# Designing a nanobody against a Rieske domain-containing protein

The target is a Rieske domain-containing protein from Alphaproteobacteria.

Target sequence: MSDAWKSYRGAPAEGAILCDAHDIGEGSLKSIKFGPADFPILIVRSAGTLAAYVNACPHQYLPLDHRGDNVLSADGTVLRCTNHSAGFRVQDGIGVEGLGLNCALDAIPIVVDDDGQIRVHGASAH

Starting nanobody, numbered sequentially like the target: QVQLVESGGGLVQVGGSLRLSCVVSGSVSGLPGVGWYRQAPGKRREMVADILLFGKKEYAGSVKGRFTISRDNAKKTSYLQMNNVKPEDTGVYYCRLDFRRNYWGQGTQVTVSS

Folding the sequences together gives this model.
């Protein structure tokens, strides 16, 4: 997993709590703004996958949900930018549709802790 | 390949103004995170101004109200407008780009004279 998410000012620290995992149901998204920098994070749960991304489409760096909440594809496998014809695979953020080709979302590594909180998890995850 | 080139440095009188430019070239689609840092002789490099994701601007307390950061995504250029400069503003000014990793320019010297 790339460390690109750390390159931005205001990115959450390793171990930071993002939200309660129970707030995100199957086939759902949660858009959050983290910390005083309002760092944009998108968390998705689909098909047994729970993943987090920097909520910025790589073309113009606008939130995927900027123009609405119709981001997740009907089959739950693709995240679509509401501003552009760009789609990214839910599991790893790799661009698979349209303007997303040859691009990727910046993944944020996460785990669910024993208290059910979603935390940023370091690159040394097992 | 991404390259950052600063320009606009030089000698400026106390109380004067100077505008720095940072031109970004290479394989970038935009300027997702840009900043200006400075290093005075014998001191560590310090943040002066940043533009964060989605356009939020942050400034060091020592420059608030005097300096303004901006960017022009069409020209892939970041600017630092320095007004009412003080002797403590003397140093080498570096631009930074946050794009998958951090990129730095070579720096441009600013010298404030009384």
């Amino acid at each position: 997993m790339s460390d690109a998410w750390k390159s931005y000012r205001g990115a959450p620290a390793e171990g930071a709590i993002l939200c309660d995992a129970h707030d995100i149901g199957e086939g759902s998204l949660k858009s959050i703004k983290f910390g005083p920098a309002d760092f944009p994070i998108l968390i998705v749960r689909s098909a047994g996958t729970l993943a987090a991304y920097v909520n910025a489409c790589p073309h113009q760096y606008l939130p995927l949900d900027h123009r609405g909440d119709n981001v997740l594809s009907a089959d739950g496998t693709v995240l679509r930018c509401t501003n552009h014809s760009a789609g990214f695979r839910v599991q790893d953020g790799i661009g698979v549709e349209g303007l997303g080709l040859n691009c990727a979302l910046d993944a944020i590594p996460i785990v669910v802790d024993d208290d059910g909180q979603i935390r940023v998890h370091g690159a040394s995850a097992h | 390949q991404v390259q950052l080139v600063e320009s606009g440095g030089g000698l400026v009188q106390v109380g004067g103004s100077l505008r720095l430019s940072c031109v970004v070239s290479g394989s970038v689609s935009g300027l997702p995170g840009v900043g200006w840092y400075r290093q005075a002789p014998g001191k560590r490099r310090e943040m002066v101004a940043d533009i964060l994701l989605f356009g939020k601007k942050e400034y060091a307390g020592s420059v608030k109200g005097r300096f303004t950061i901006s960017r022009d995504n069409a020209k892939k250029t970041s600017y630092l407008q320095m007004n009412n400069v003080k002797p403590e503003d003397t140093g080498v000014y570096y631009c930074r780009l946050d794009f998958r990793r951090n990129y730095w320019g070579q720096g441009t010297q600013v010298t404030v004279s009384s």

All structures and binding outcomes here are computed predictions, not laboratory measurements.

## 1. S29R and P32Q

In the binder's CDR1, Ser29 hydrogen-bonds to the backbone of target Pro58, and Pro32 rests against target Tyr8 and Tyr61. What happens when S29R and P32Q introduce longer, polar side chains?

Prediction: The variant comes out behind, so the starting design remains the baseline. No reliable pose emerges, and either change could be responsible.

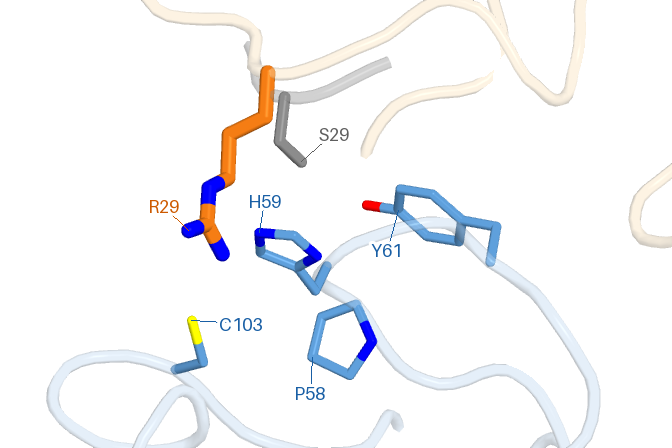
S29R near target Pro58, His59 and Tyr61, with the old side chain gray, the new one orange and target residues blue. These views use one predicted model apiece and draw its polar contacts as dashes; the text follows the consensus of the predictions, so the two can differ.

## 2. D98T

Asp98 in the binder's CDR3 lies against target Ser7 and Tyr8. What does removing its charge with D98T do?

Prediction: The change is computed to be favorable and enters the baseline. Thr98 touches the same residues, although binder Leu53 loses target Phe39 and binder Asn102 loses its hydrogen bond to target Ser7. A neutral side chain may be easier to bury against these uncharged neighbors.

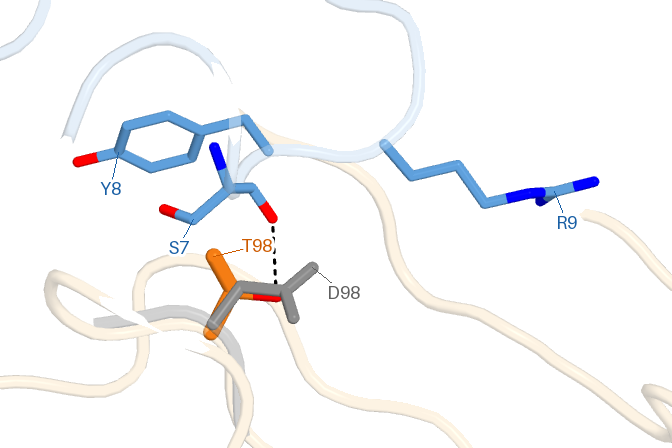
D98T beside target Ser7, Tyr8 and Arg9.

## 3. G30M, E58Y and R96N

Binder Gly30 grazes target His59, binder Glu58 forms a salt bridge with target Arg9, and binder Arg96 brushes target Ser7 and Arg9. How do G30M, E58Y and R96N fare together?

Prediction: They come out far behind, without a dependable pose, and are dropped. Losing the salt bridge is one plausible cause.

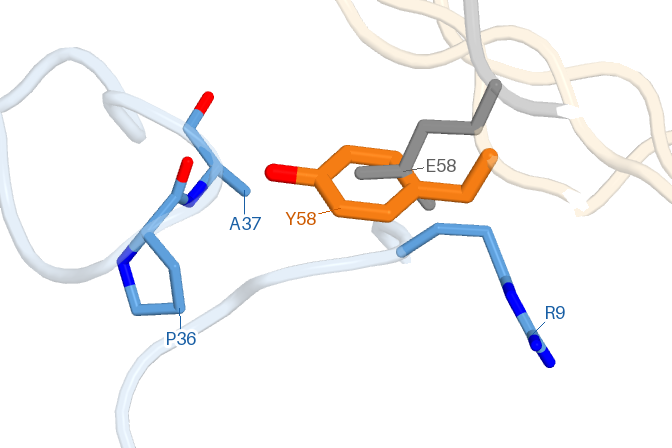
E58Y near target Arg9, Pro36 and Ala37.

## 4. D50S, L53V and F54V

In the binder's CDR2, Asp50 pairs with target Arg9, Leu53 touches target Tyr8 and Pro40, and Phe54 covers target Pro40, Ala56, Tyr61, Leu62 and Pro63. What if D50S, L53V and F54V shrink all three?

Prediction: Binding is predicted to diminish sharply, and the baseline stays. The complex cannot be placed confidently, perhaps because a charge pair and hydrophobic bulk disappear together.

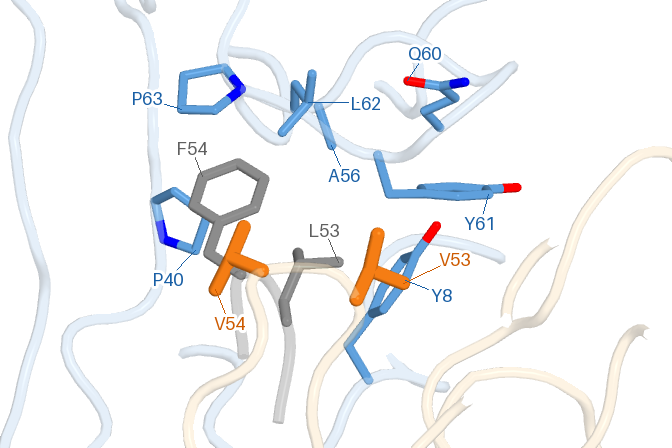
L53V and F54V laid onto the baseline pose near target Tyr8, Pro40 and Tyr61.

## 5. L52F and F54S

Binder Leu52 contacts target Arg9 and Ala37, while binder Phe54 occupies the patch around target Pro40 and Tyr61. What follows when L52F adds one ring and F54S removes another?

Prediction: The pair comes out ahead and is carried forward. Phe52 keeps leucine's partners, while Ser54 hydrogen-bonds to the backbone of target Ala37 and touches target Asp38. Binder Ser29 and Leu53 gain packing with target His59 and Phe39, respectively, and binder Asn73 bonds to the backbone of target Gln60. The loop may fit more comfortably, though neither change is tested alone.

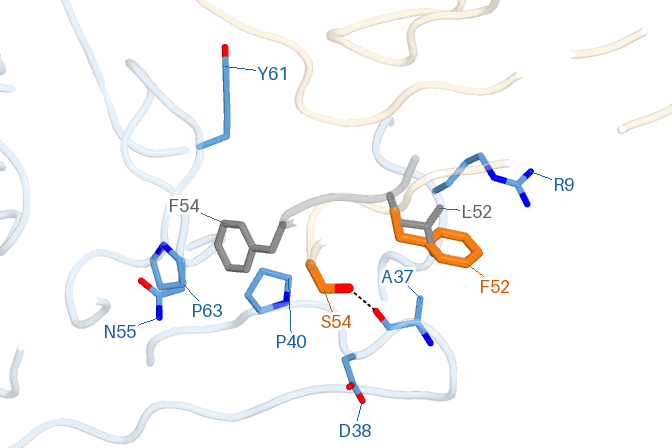
L52F and F54S among target Arg9, Ala37, Asp38 and Pro40.

## 6. L53V

Binder Leu53 now nestles among target Tyr8, Phe39, Pro40, Ala56 and Tyr61. Does L53V, one carbon smaller, make a difference?

Prediction: It is predicted to be very harmful, yields no trustworthy pose, and is discarded. Valine is probably too short to fill this hydrophobic pocket, which could also explain variant 4.

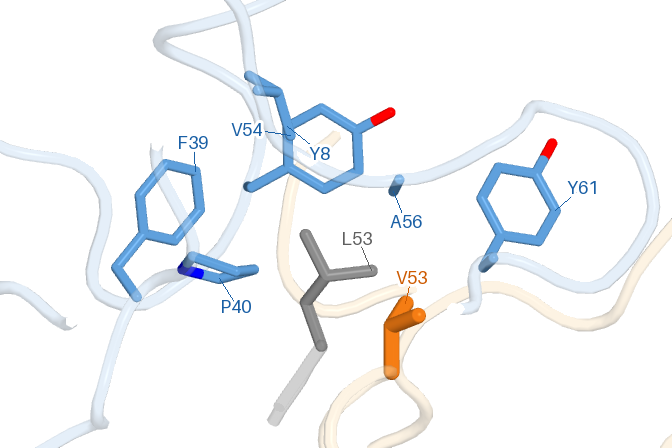
L53V laid onto the baseline pose among target Tyr8, Phe39, Pro40 and Ala56.

## 7. P32L and D50N

Binder Pro32 meets target Tyr8 and Tyr61, and binder Asp50 salt-bridges to target Arg9. What comes of enlarging the first with P32L and neutralizing the second with D50N?

Prediction: The combination is computed to be strongly unfavorable and is not kept. No convincing pose appears. Asparagine cannot preserve the charge pair, but losing proline's rigidity may matter too.

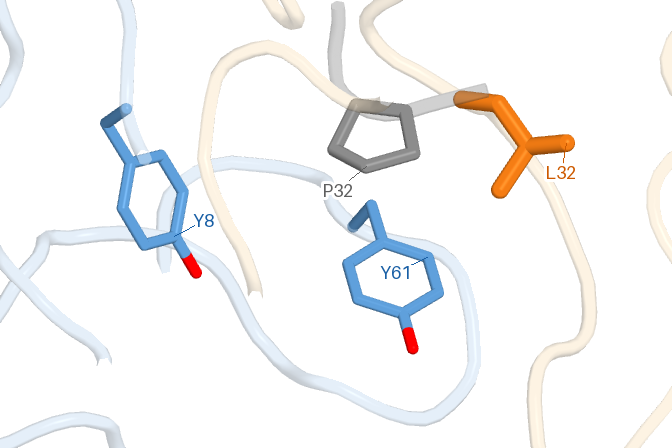
P32L beside target Tyr8 and Tyr61.

## 8. R96W

Arg96 in the binder's CDR3 presses against target Arg9, although both are positive. How does the uncharged ring of R96W compare?

Prediction: Tryptophan comes out behind, so arginine stays. Trp96 still contacts target Arg9 without the apparent repulsion, so the contacts do not explain the result.

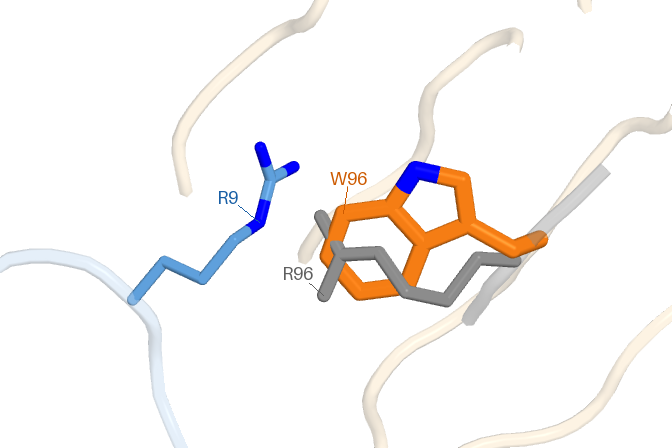
R96W beside target Arg9.

## 9. D50G and R100L

Binder Asp50 pairs with target Arg9. In CDR3, binder Arg100 touches target Ala4, hydrogen-bonds through its backbone to target Ser7, and salt-bridges to target Asp106. What do D50G and R100L do?

Prediction: They are predicted to diminish binding greatly and are left out. The pose becomes uncertain, plausibly because neither replacement can form a salt bridge.

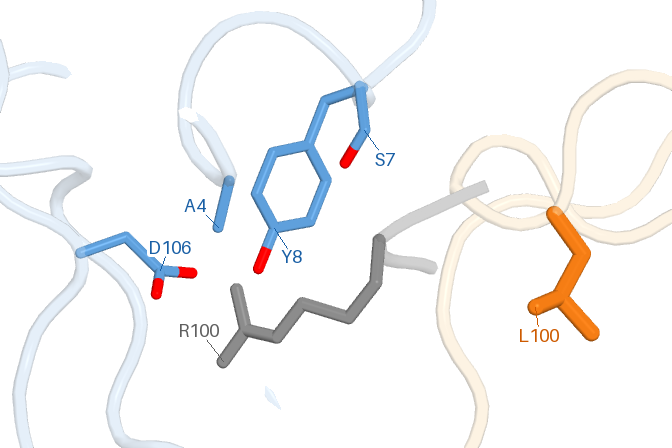
R100L laid onto the baseline pose near target Ala4, Ser7 and Asp106.

## 10. D50E and R96D

Binder Asp50 and Arg96 both touch target Arg9, one opposite in charge and one alike. What if D50E and R96D present it with acids at both positions?

Prediction: This variant falls far behind, with no reliable pose, and the baseline holds. Charge matching alone seems insufficient: glutamate may be too long, or the acids may repel each other.

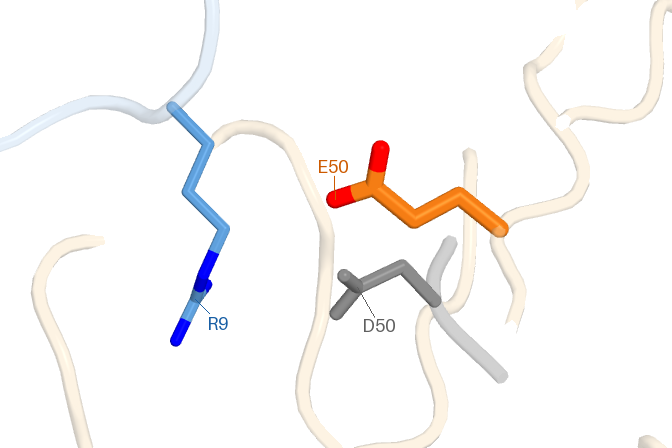
D50E beside target Arg9.

## 11. G33Q and F99V

Gly33 in the binder's CDR1 has no stable target contact, while Phe99 in CDR3 leans on target Tyr61. How does the design respond to G33Q and F99V?

Prediction: The changes are predicted to boost binding and join the baseline. Gln33 lies against target Tyr8 and Arg9 and hydrogen-bonds to the latter's backbone, while Val99 still reaches target Tyr61. Binder Arg100 adds contacts with target Tyr8 and Asp106, though binder Pro32, Leu53 and Asn73 give some up. Glutamine may fill unused space, but its share cannot be separated from valine's.

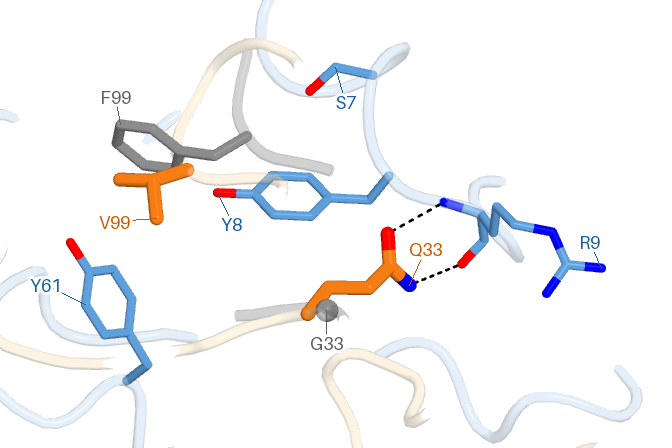
G33Q and F99V near target Tyr8, Arg9 and Tyr61.

## 12. L53I, R101K and N102P

Binder Leu53 sits among target Tyr8, Phe39, Pro40 and Ala56, while Arg101 and Asn102 in CDR3 only skim target Ser7. What is the effect of L53I, R101K and N102P?

Prediction: The trio comes out ahead and becomes the baseline. Ile53 keeps the same neighbors, Lys101 remains peripheral, and Pro102 makes no lasting contact. Binder Pro32 regains target Tyr8, and binder Arg96 stops packing against target Arg9. Better pocket fit or a stiffer CDR3 could contribute, but the contacts do not settle it.

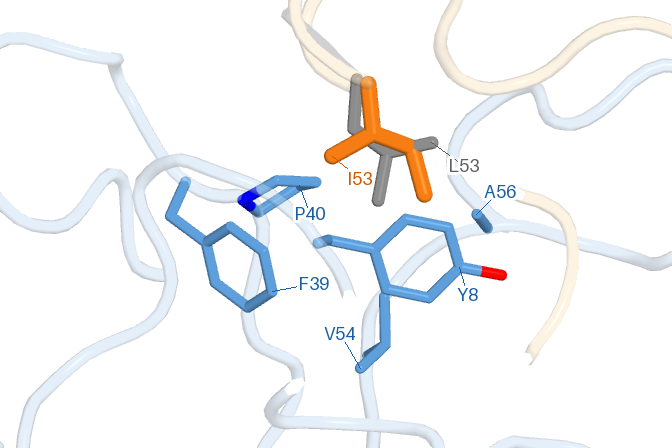
L53I among target Tyr8, Phe39, Pro40 and Ala56.

## 13. S54Y

Binder Ser54 hydrogen-bonds to the backbone of target Ala37 and touches target Asp38. What happens when S54Y puts its hydroxyl on an aromatic ring?

Prediction: The change is computed to be highly unfavorable, so serine stays. Tyr54 instead meets target Lys33, Pro40 and Pro63, and binder Lys56 gains a salt bridge to target Asp38. As variant 5 also suggests, a short hydrogen-bond donor seems to suit this spot better than a ring.

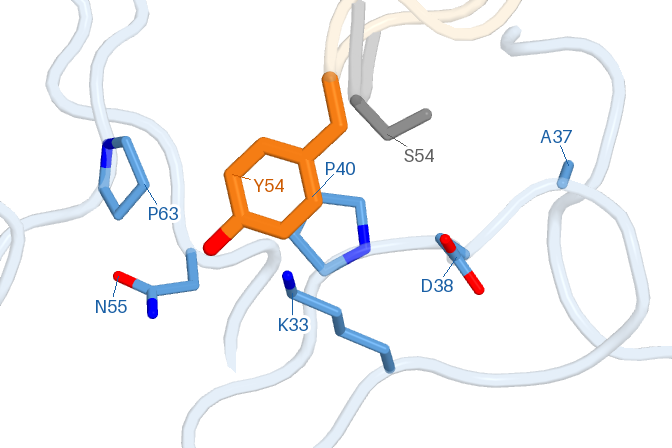
S54Y near target Lys33, Ala37, Asp38, Pro40 and Pro63.

## 14. I53L and T98D

Binder Ile53 contacts target Tyr8, Phe39, Pro40 and Ala56, and binder Thr98 contacts target Ser7 and Tyr8. What if I53L and T98D restore the starting residues?

Prediction: The reversal comes out far behind and is dropped. Leu53 misses target Phe39, Asp98 keeps threonine's partners, and binder Arg100 gains a hydrogen bond to the backbone of target Ala104. Variant 2 points to aspartate as part of the cost, and looser pocket packing may add to it.

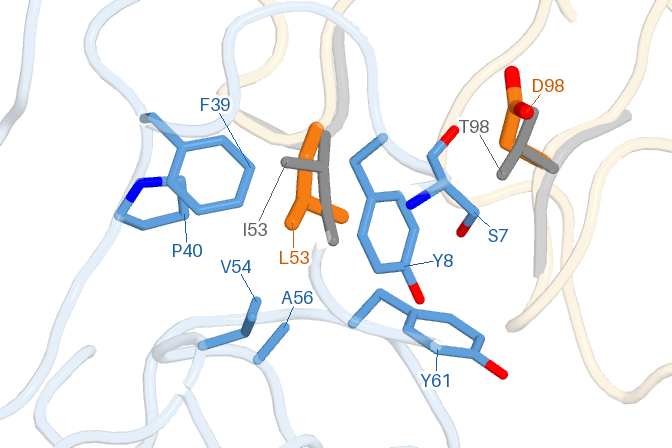
I53L and T98D near target Ser7, Tyr8, Phe39 and Pro40.

## 15. R96L

Binder Arg96 remains near the like charge of target Arg9. How does the smaller, nonpolar side chain of R96L fare?

Prediction: It is predicted to be harmful and is not adopted. Leu96 has no persistent target contact. Arginine might support the binder's own structure, but its advantage remains unexplained.

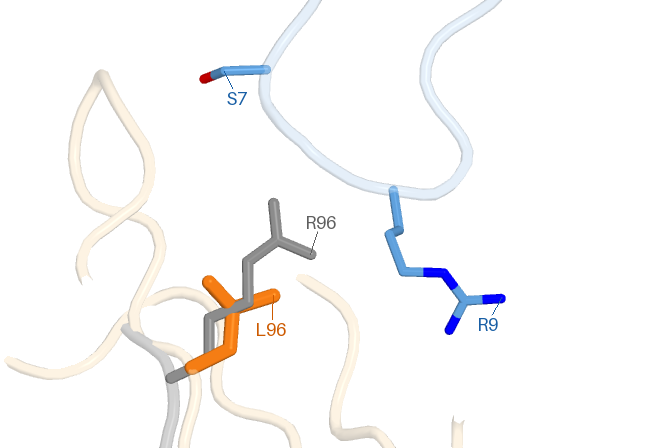
R96L near target Ser7 and Arg9.

## 16. Q33P and K56R

Binder Gln33 touches target Tyr8 and bonds to the backbone of target Arg9. In CDR2, binder Lys56 bonds to the backbone of target Pro36 and lies along target Ala37 and Asp38. What do Q33P and K56R bring?

Prediction: Predicted binding diminishes steeply, leaving the baseline unchanged. Pro33 touches target Tyr61 instead, and Arg56 keeps only the hydrogen bond. Binder Pro32, Thr98 and Arg100 also lose contacts with target Ser7 or Tyr8. Proline cannot donate glutamine's hydrogen bond, a likely contributor.

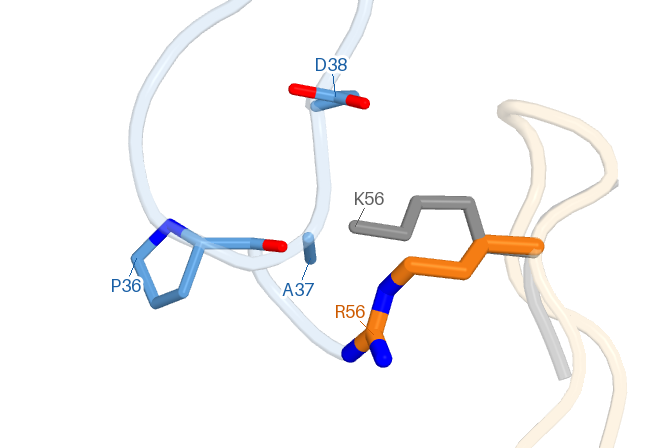
K56R beside target Pro36, Ala37 and Asp38.

## 17. D50Y

Binder Asp50 both packs against target Arg9 and pairs with its charge. What does the aromatic replacement D50Y do?

Prediction: Tyrosine comes out behind, and aspartate is retained. Tyr50 preserves the packing without the salt bridge. Binder Gln33 trades packing against target Arg9 for a bond to target Ser7's backbone, and binder Thr98 loses target Tyr8. This isolated change suggests that the charge pair matters.

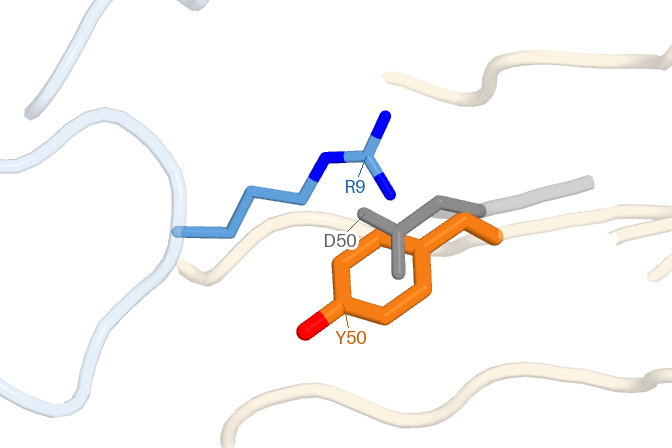
D50Y beside target Arg9.

## 18. S29P, F52L and K56R

Binder Ser29 now hydrogen-bonds to the backbone of target His59, binder Phe52 spans target Arg9 and Ala37, and binder Lys56 bonds to target Pro36. Where do S29P, F52L and K56R lead?

Prediction: The set is computed to be unfavorable and is discarded. Pro29 touches target His59 and Tyr61, Leu52 reaches only target Arg9, and Arg56 salt-bridges to target Asp38. The new contacts apparently do not repay the lost packing and backbone hydrogen bonds.

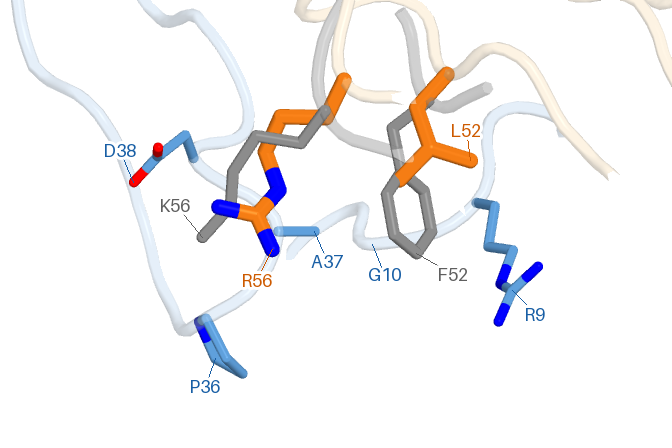
K56R and F52L near target Arg9, Pro36, Ala37 and Asp38.

## 19. F52T, T98G and R100K

Binder Phe52 covers target Arg9 and Ala37, binder Thr98 meets target Ser7 and Tyr8, and binder Arg100 engages target Ala4, Ser7, Tyr8 and Asp106. What results from trimming them with F52T, T98G and R100K?

Prediction: Together they are predicted to be very harmful, and the baseline stands. Thr52 loses target Ala37, Gly98 hardly reaches its neighbors, and Lys100 loses target Tyr8 and the salt bridge to target Asp106. These losses probably outweigh new contacts at binder Ser29, Gln33 and Ile53.

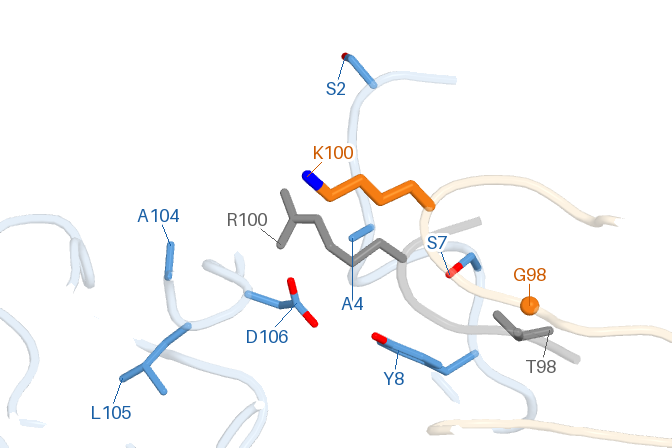
R100K and T98G near target Ala4, Ser7, Tyr8 and Asp106.

## The resulting design and what the predictions favor

The best design is variant 12, which carries G33Q, L52F, L53I, F54S, D98T, F99V, R101K and N102P. It comes out far ahead of the start in the prediction, with a confidently modelled interface.

Final sequence: QVQLVESGGGLVQVGGSLRLSCVVSGSVSGLPQVGWYRQAPGKRREMVADIFISGKKEYAGSVKGRFTISRDNAKKTSYLQMNNVKPEDTGVYYCRLTVRKPYWGQGTQVTVSS

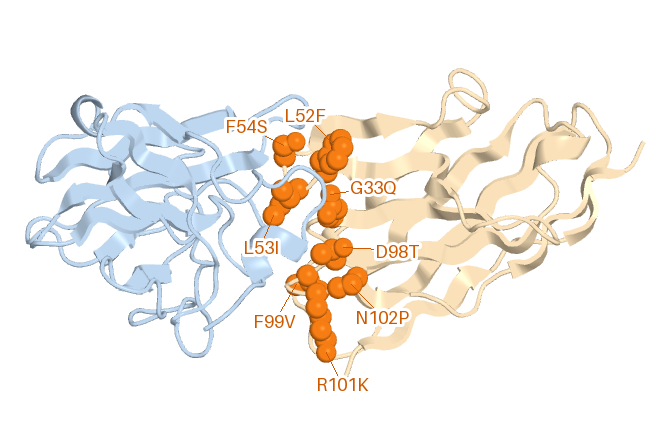
The final complex, with the target pale blue, the binder pale orange and side chains that differ from the start as orange spheres.

The predictions favor a binder that surrounds target Ser7, Tyr8 and Arg9. On the binder, that means neutral threonine at 98 and aspartate at 50, both supported by single changes. Binder Pro32, Gln33, Phe52 and Glu58 complete this grip, and binder Arg100 extends it to target Asp106, although the evidence for these comes from combined changes.

Binder position 53 calls for a hydrophobic side chain the size of isoleucine or leucine, reaching toward target Phe39 and Pro40. Hydrogen bonds to the target backbone from binder Ser54, and probably Ser29 and Lys56, also appear valuable.

The predictions argue against valine at binder position 53, an aromatic ring at 54, acid at 98, and giving up the salt bridge at 50. They also favor keeping binder Arg96 despite the nearby positive charge, since every variant that replaces it comes out behind.